Side-chain preferences of a nanobody modelled against a CdiI immunity protein

The starting design is a nanobody that sits across several helices and adjoining loops of its target, a CdiI immunity protein domain-containing protein from Micrococcales. Every structure and binding effect described here is computed rather than measured.

Target sequence: MGERHGKSRPRREDPISYFGAAYFHQDYDLEASEPLGVVRNFAGSVNEETISSLRREIVRLLADAQDEDALAHRWINEADSYYDPRDDGISLRDWFESVVRVLDGRE

Starting design, numbered sequentially along the chain: QVQLVESGGGLVQAGDSLRLSCAASGRTDDVHSMGWFRQAPGKERERVASIYWFFGHTDYADSVKGRFTISRDNAKRTLYLQMNTLKPEDTAVYYCAAYAFRKKSYWGQGTQVTVSS

In silico complex, binder last:
Amino acid sequence: MGERHGKSRPRREDPISYFGAAYFHQDYDLEASEPLGVVRNFAGSVNEETISSLRREIVRLLADAQDEDALAHRWINEADSYYDPRDDGISLRDWFESVVRVLDGRE
Amino acid sequence: QVQLVESGGGLVQAGDSLRLSCAASGRTDDVHSMGWFRQAPGKERERVASIYWFFGHTDYADSVKGRFTISRDNAKRTLYLQMNTLKPEDTAVYYCAAYAFRKKSYWGQGTQVTVSS
């Protein structure tokens, strides 16, 4: 009995990492006219379970992060996002809070 | 290493339908999303439709909503764009793009769609 060598699995299945990589890829600015527009398109198109999963992980991140550098590392380096809110004068904390407001339907 | 080859373009009349295909080969297991883009002469490239693996989500440019449908066949590793009710302003070169983890992206060479009035 030989074991079958399987295909590799997706490397990131964590909601924040997937969101950053897949929605804020190299050409994210072709998806919407502003970064929160990408978030609004997402929130308007996916089911509530998906929204809740991402929201929960962002809230957890905001509760646990020690400083802006930790948030930036998570969003830019770990999630591979091409959008750095600091280029717009927006802190990472403010960015993530805005994402949560959109996911909640408040923006 | 991901190679993308578009096909299915051609010359059609306004109101016709056309289906584009994008065959993917190579190491595709890292691909997390794909999309269709288009560029008309003298214009900027624009997004037409996107599809995202993990969340099972599709999204469209406003100009094509209700007329175009993006879909994929995982067994054939092929992305499709069904284009209904074509208009002359849909005339463009259509490109398939794939985005993979670790900031990798891949593009096909494009297929021409021409819609005559």

In CDR1, binder H32 rests on target Y18, A21 and A22. The CDR2 rings Y52, F54, F55 and H57 cover a largely nonpolar patch around target Y18, Y23 and F42, while binder S50 and Y52 hydrogen-bond to target E31. In CDR3, Y99 meets target H25 and D27, and binder F101 lies against target R12, Y18 and A21. Each new design edits the parent, meaning the best binder so far.

The first design combines D to Q at position 29, Y to L at position 52 and F to W at position 101, and the prediction is a large regression from the parent. Binder D29 has no stable contact to lose, whereas leucine cannot supply the hydrogen bond from Y52 to target E31. That loss may matter, but the variant cannot be placed reliably and the three effects are inseparable.

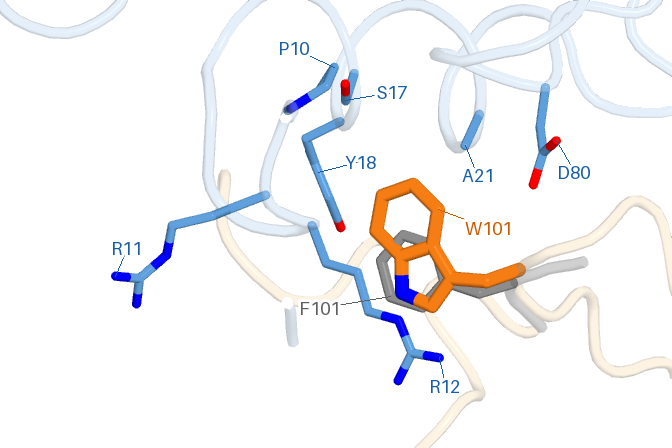
F to W at position 101 near target R12, Y18 and A21, with the old side chain gray, the new one orange and target residues blue. These views use one predicted model apiece and draw its polar contacts as dashes; the text counts only contacts that most of the models share.

With S to R at position 33 and F to M at position 54, predicted binding falls far below the parent's. Binder S33 only grazes target A22 and H25, and binder F54 lies on target E13 and Y18. Arginine may crowd the first site and methionine removes a ring from the second, but no dependable structure is available to test either idea.

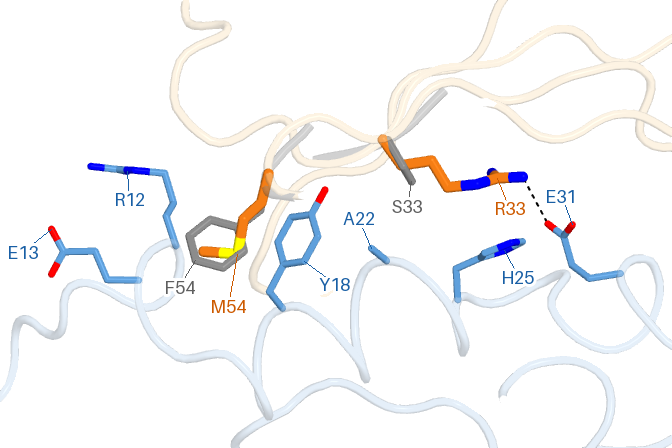
S to R at position 33 and F to M at position 54, near target E13, Y18, A22 and H25.

Checked in silico, R to G at position 102 looks about neutral, and the parent is retained. This residue hydrogen-bonds to target D80 through its backbone, as glycine also does, so the arginine side chain appears dispensable in this setting.

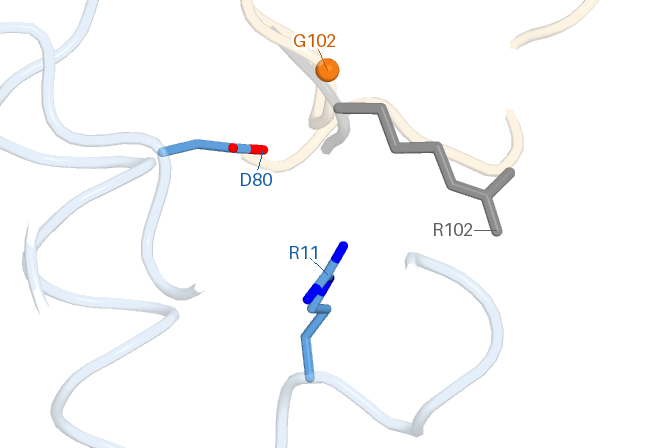
R to G at position 102, near target R11 and D80.

Following F to I at position 55, D to T at position 59 and F to W at position 101, the complex shows improved predicted binding. Binder I55 keeps target Y18 and Y23 while exchanging F42 and T50 for V46. The larger ring of binder W101 retains the phenylalanine's partners and adds target R11. Binder T59 merely brushes target E31, though removing a negative charge near that glutamate may help. No edit can be credited alone, and all three are carried forward.

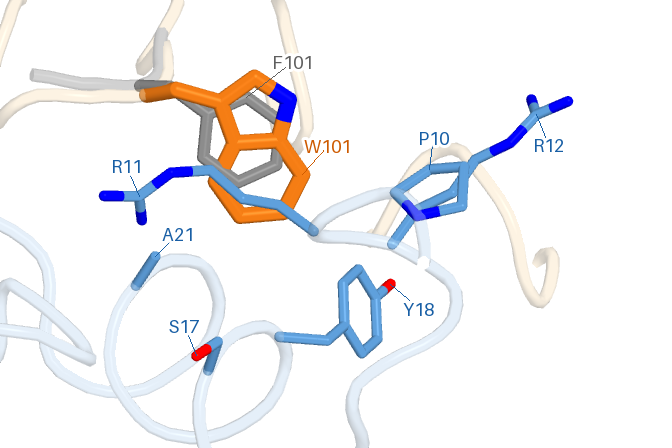
F to W at position 101, near target R11, R12, Y18 and A21.

The affinity predicted for S to I at position 33 with R to L at position 102 trails the new parent's by a wide margin. Binder I33 settles against target H25, and binder L102 keeps the backbone bond to target D80. Elsewhere, binder Y52 and H57 lose hydrogen bonds to target E31 and N41 respectively, so the cost may lie in a disturbed CDR2.

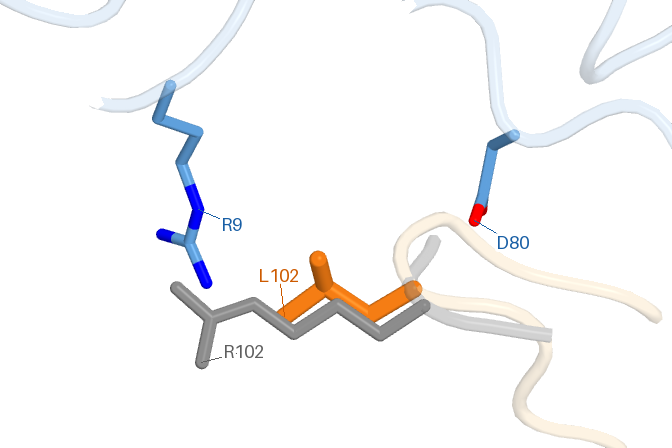
R to L at position 102, near target R9 and D80.

Pairing H to F at position 32 with R to L at position 102 gives a predicted regression. Binder F32 keeps target A21 and A22 and reaches P10, while binder L102 trades the bond to target D80 for contact with K7. Binder W101 moves from target R11 and R12 to R9 and P10. These exchanges do not clearly explain the decline.

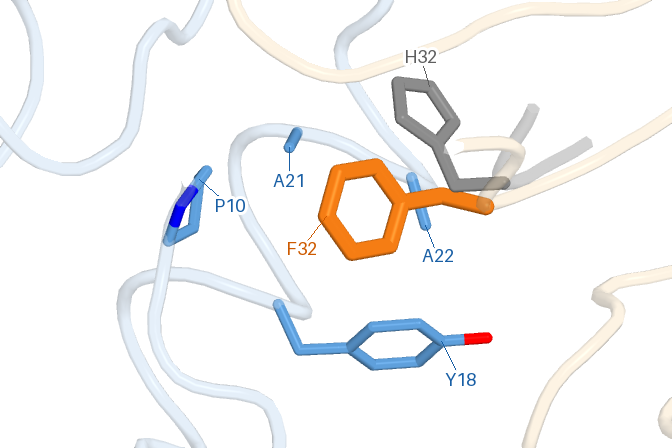
H to F at position 32, near target P10, Y18, A21 and A22.

The design carrying W to G at position 101 underperforms the parent in modelled binding. Tryptophan spans target R11, R12, Y18 and A21, whereas glycine scarcely reaches target D80. Because this edit stands alone, it argues that the broad ring contributes, probably by covering nonpolar surface and the long arginine side chains.

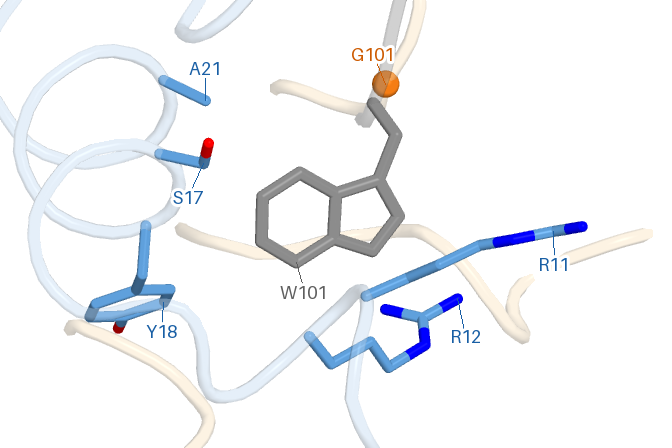
W to G at position 101, near target R11, R12, Y18 and A21.

In silico, F to D at position 54 with W to Q at position 101 looks like a downgrade. Binder D54 holds target Y18 but lets go of R12, and binder Q101 keeps only a glancing contact with that arginine. Smaller polar groups seem poor substitutes for this pair of rings, even beside positively charged target residues.

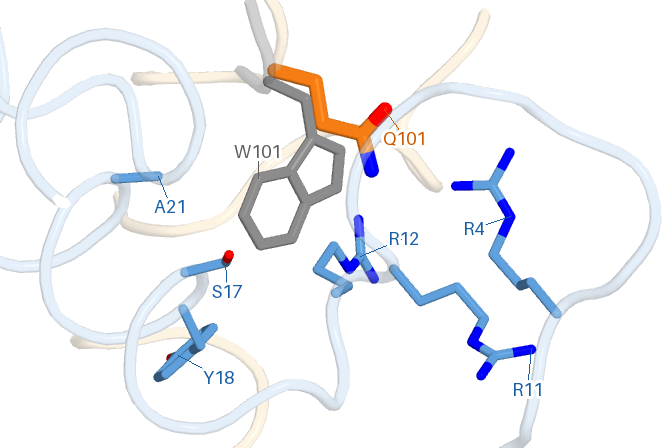
W to Q at position 101, near target R11, R12, Y18 and A21.

After S to P at position 33, the complex shows improved computed binding, and this design becomes the parent. Where serine hardly meets target A22 and H25, proline rests against both. Neighbouring binder H32 leaves target A21 and A22 to lie against Y18 and hydrogen-bond to it. The compact proline ring plausibly fills a small gap while restraining the binder's backbone.

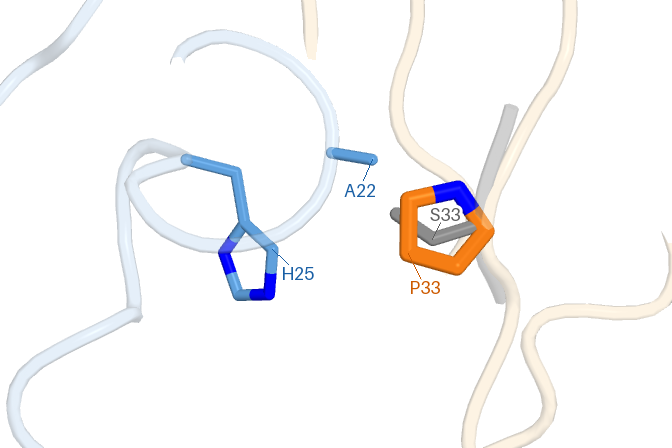
S to P at position 33, near target A22 and H25.

The affinity expected from F to Y at position 54 and Y to W at position 99 exceeds the parent's. Binder Y54 stays on target Y18 and adds both packing and a hydrogen bond with target R9. Binder W99 preserves the contacts with target H25 and D27 and gains a hydrogen bond to H25. Each edit thus keeps an aromatic face while adding a polar link. Their separate shares are unknown, and both are carried forward.

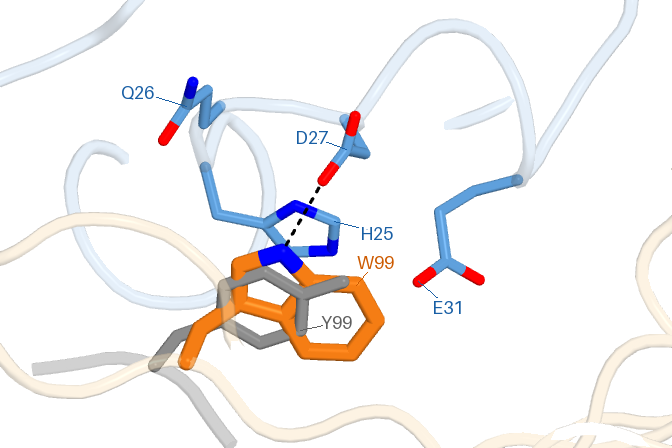
Y to W at position 99, near target H25, Q26, D27 and E31.

Combining S to K at position 50, I to G at position 55 and W to P at position 101 gives a large predicted regression. In the current parent, binder S50 bonds to target E31, binder I55 touches target R12, Y18, Y23, F42 and V46, and binder W101 now lies along target K7 to P10 and bonds to D80. The variant has no trustworthy placement, but stripping two broadly engaged side chains is a likely cost.

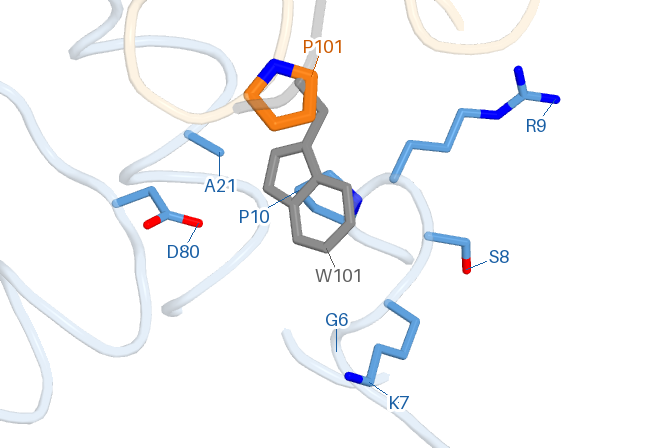
W to P at position 101, laid onto the parent's pose, near target K7 to P10 and D80.

With W to S at position 99, modelled binding greatly underperforms the parent's, and the binder's position becomes uncertain. Serine can hydrogen-bond but is probably too short to cover target H25 and D27. Tyrosine and tryptophan both do so, which suggests that this site needs a large ring.

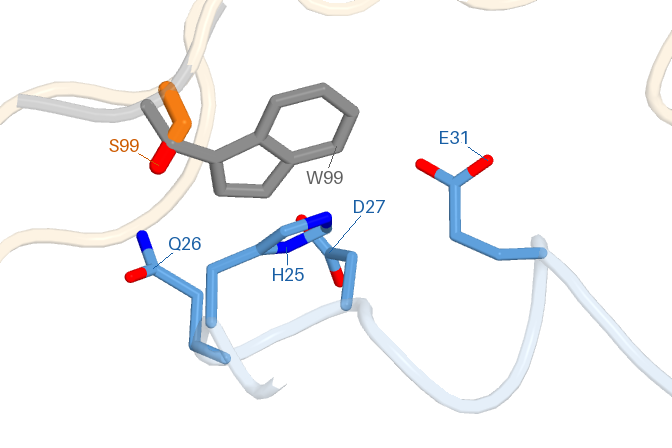
W to S at position 99, near target H25, Q26, D27 and E31.

Assessed computationally, Y to H at position 52 looks like a severe downgrade. Histidine keeps the tyrosine's packing against target A22 and Y23 and even adds a hydrogen bond to the A22 backbone, so the contacts do not explain the result. A smaller, more polar ring may be less suited to burial here.

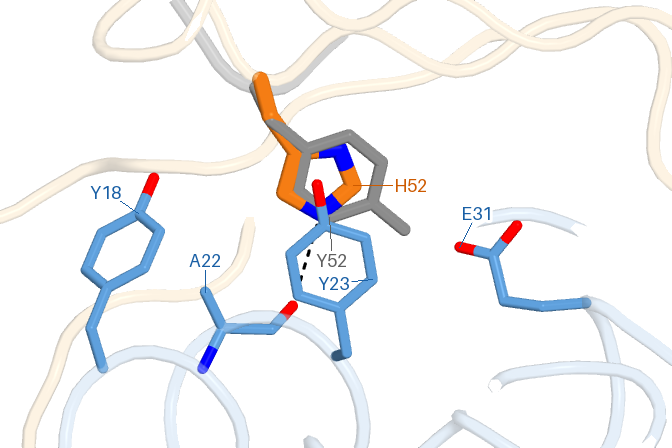
Y to H at position 52, near target Y18, A22, Y23 and E31.

Following Y to G at position 54, T to D at position 59 and W to F at position 101, predicted binding is heavily impaired. No reliable complex emerges, leaving only chemical inference. Glycine removes the side chain that engages target R9 and Y18, phenylalanine lacks a ring NH to offer target D80, and aspartate returns a charge to a position that only skims target N41.

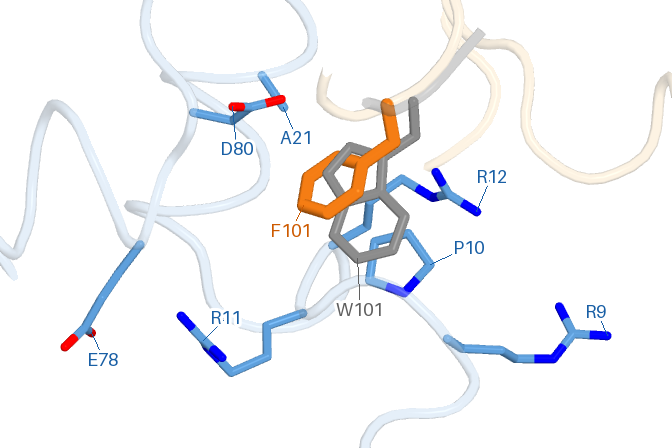
W to F at position 101, near target R9, P10, R11, R12 and D80.

The affinity computed for I to F at position 55, W to Y at position 99 and W to G at position 101 lags far behind the parent's. Binder F55 still sits on the target's aromatic patch, but binder Y99 lacks the hydrogen bond to target H25, and binder G101 abandons target K7 to P10. The whole binder shifts, and its Y54 no longer bonds to target R9, so the damage may be distributed.

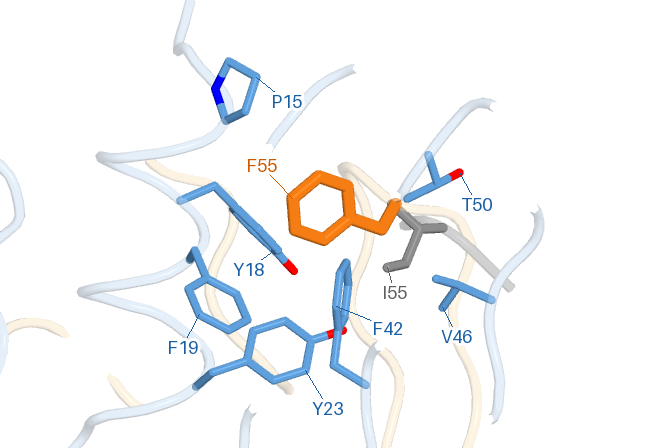
I to F at position 55, near target P15, Y18, Y23, F42 and T50.

Making W to Y at position 99 and W to F at position 101 yields a predicted regression. Binder Y99 covers target H25 and D27 but bonds only to D27. Binder F101 retains just target R9 and loses the bond to D80. Together, the tryptophans seem to offer reach and hydrogen bonding that the original rings do not match.

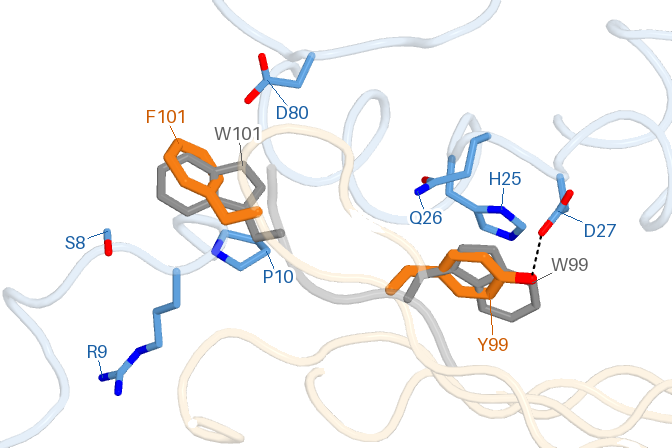
W to Y at position 99 and W to F at position 101, near target R9, H25, D27 and D80.

The design with I to L at position 55, T to V at position 58 and R to G at position 102 is predicted to bind less well than the parent. Of isoleucine's partners, leucine keeps only target Y18, and it adds T50. Binder position 58 remains marginal. Binder G102 makes backbone bonds to target A21, Q26 and Y82 but forfeits the salt bridge that this parent's arginine forms with target D80. The new bonds apparently do not offset the losses.

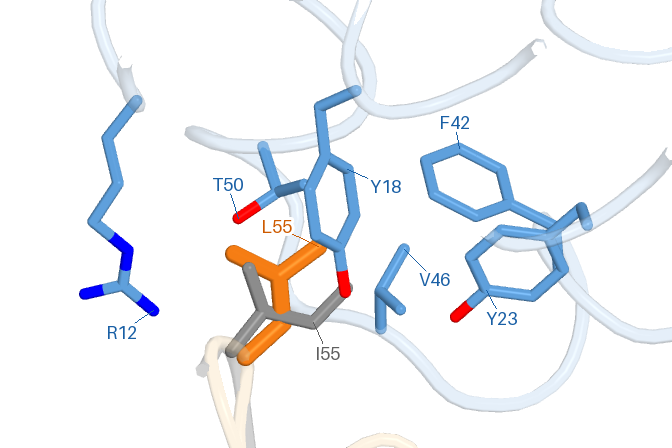
I to L at position 55, near target Y18, Y23, F42, V46 and T50.

Checked in silico, I to F at position 55 with K to R at position 103 looks like a large downgrade. Phenylalanine gives up target R12 and V46 for T50. Binder R103 engages target I76, D80 and Y82, where lysine made little contact, yet binder Y54 loses its bond to target R9 and binder R102 its packing against target D80. Local gains may come at the expense of the surrounding fit.

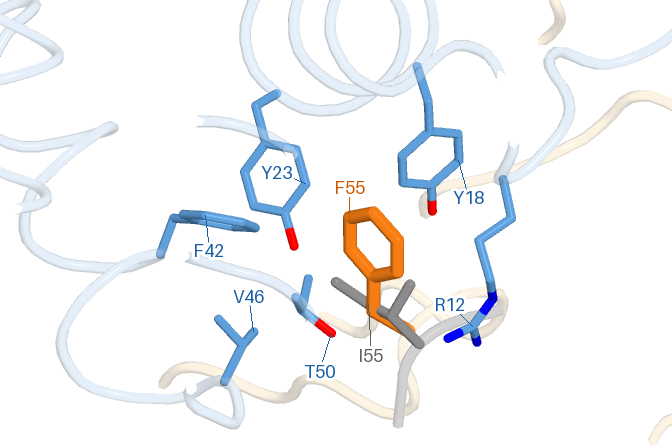
I to F at position 55, near target R12, Y18, Y23, F42, V46 and T50.

After P to A at position 33 and K to P at position 103, the complex shows weaker predicted binding. Binder P103 gains a backbone bond to target Q26 and leans on Y82, but binder A33 has no lasting hold on target A22 or H25. Binder H32 also leaves target Y18. This fits the earlier benefit of proline at position 33, although the second edit may contribute.

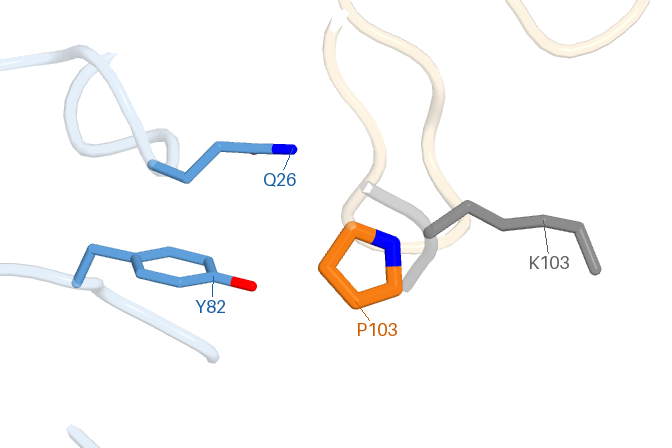
K to P at position 103, near target Q26 and Y82.

The best design overall carries P33, Y54, I55, T59, W99 and W101. It is predicted to bind far better than the starting design, and its interface is modelled with confidence.

Final design: QVQLVESGGGLVQAGDSLRLSCAASGRTDDVHPMGWFRQAPGKERERVASIYWYIGHTTYADSVKGRFTISRDNAKRTLYLQMNTLKPEDTAVYYCAAWAWRKKSYWGQGTQVTVSS

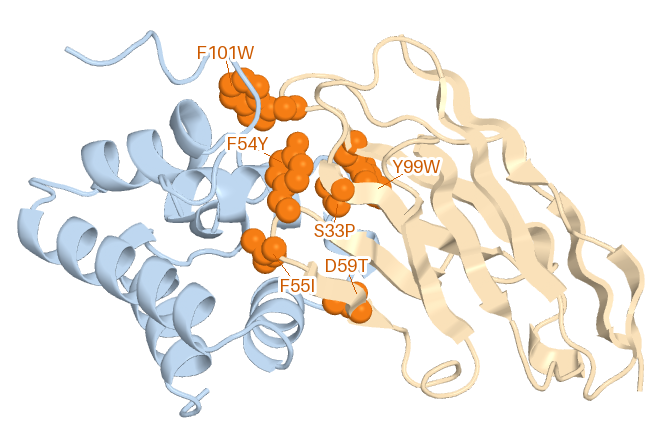
The final complex, with the target pale blue, the binder pale orange and side chains that differ from the start as orange spheres.

The predictions favor a binder that meets the target's loops with large rings able to hydrogen-bond: tryptophan at position 99 against target H25 and D27, tryptophan at 101 along target K7 to P10 and beside D80, and tyrosine at 54 between target R9 and Y18. Around the helices they favor close nonpolar packing, with proline at 33 on target A22 and neighbouring H25, tyrosine at 52 on target A22 and Y23, and isoleucine at 55 among target Y18, Y23, F42 and V46. Single edits support the importance of positions 33, 52, 99 and 101, whereas the choices at 54, 55 and 59 rest on combined edits.

Polar contacts complete the modelled interface, from binder R47 and S50 to target E31, binder H57 to target Y23 and S45, and binder R102 to target D80. The predictions disfavor shrinking the rings at 52, 99 and 101 and, less certainly, removing the ring at 54, placing bulky residues at 33 or replacing isoleucine at 55. They also caution against adding a contact that displaces existing ones.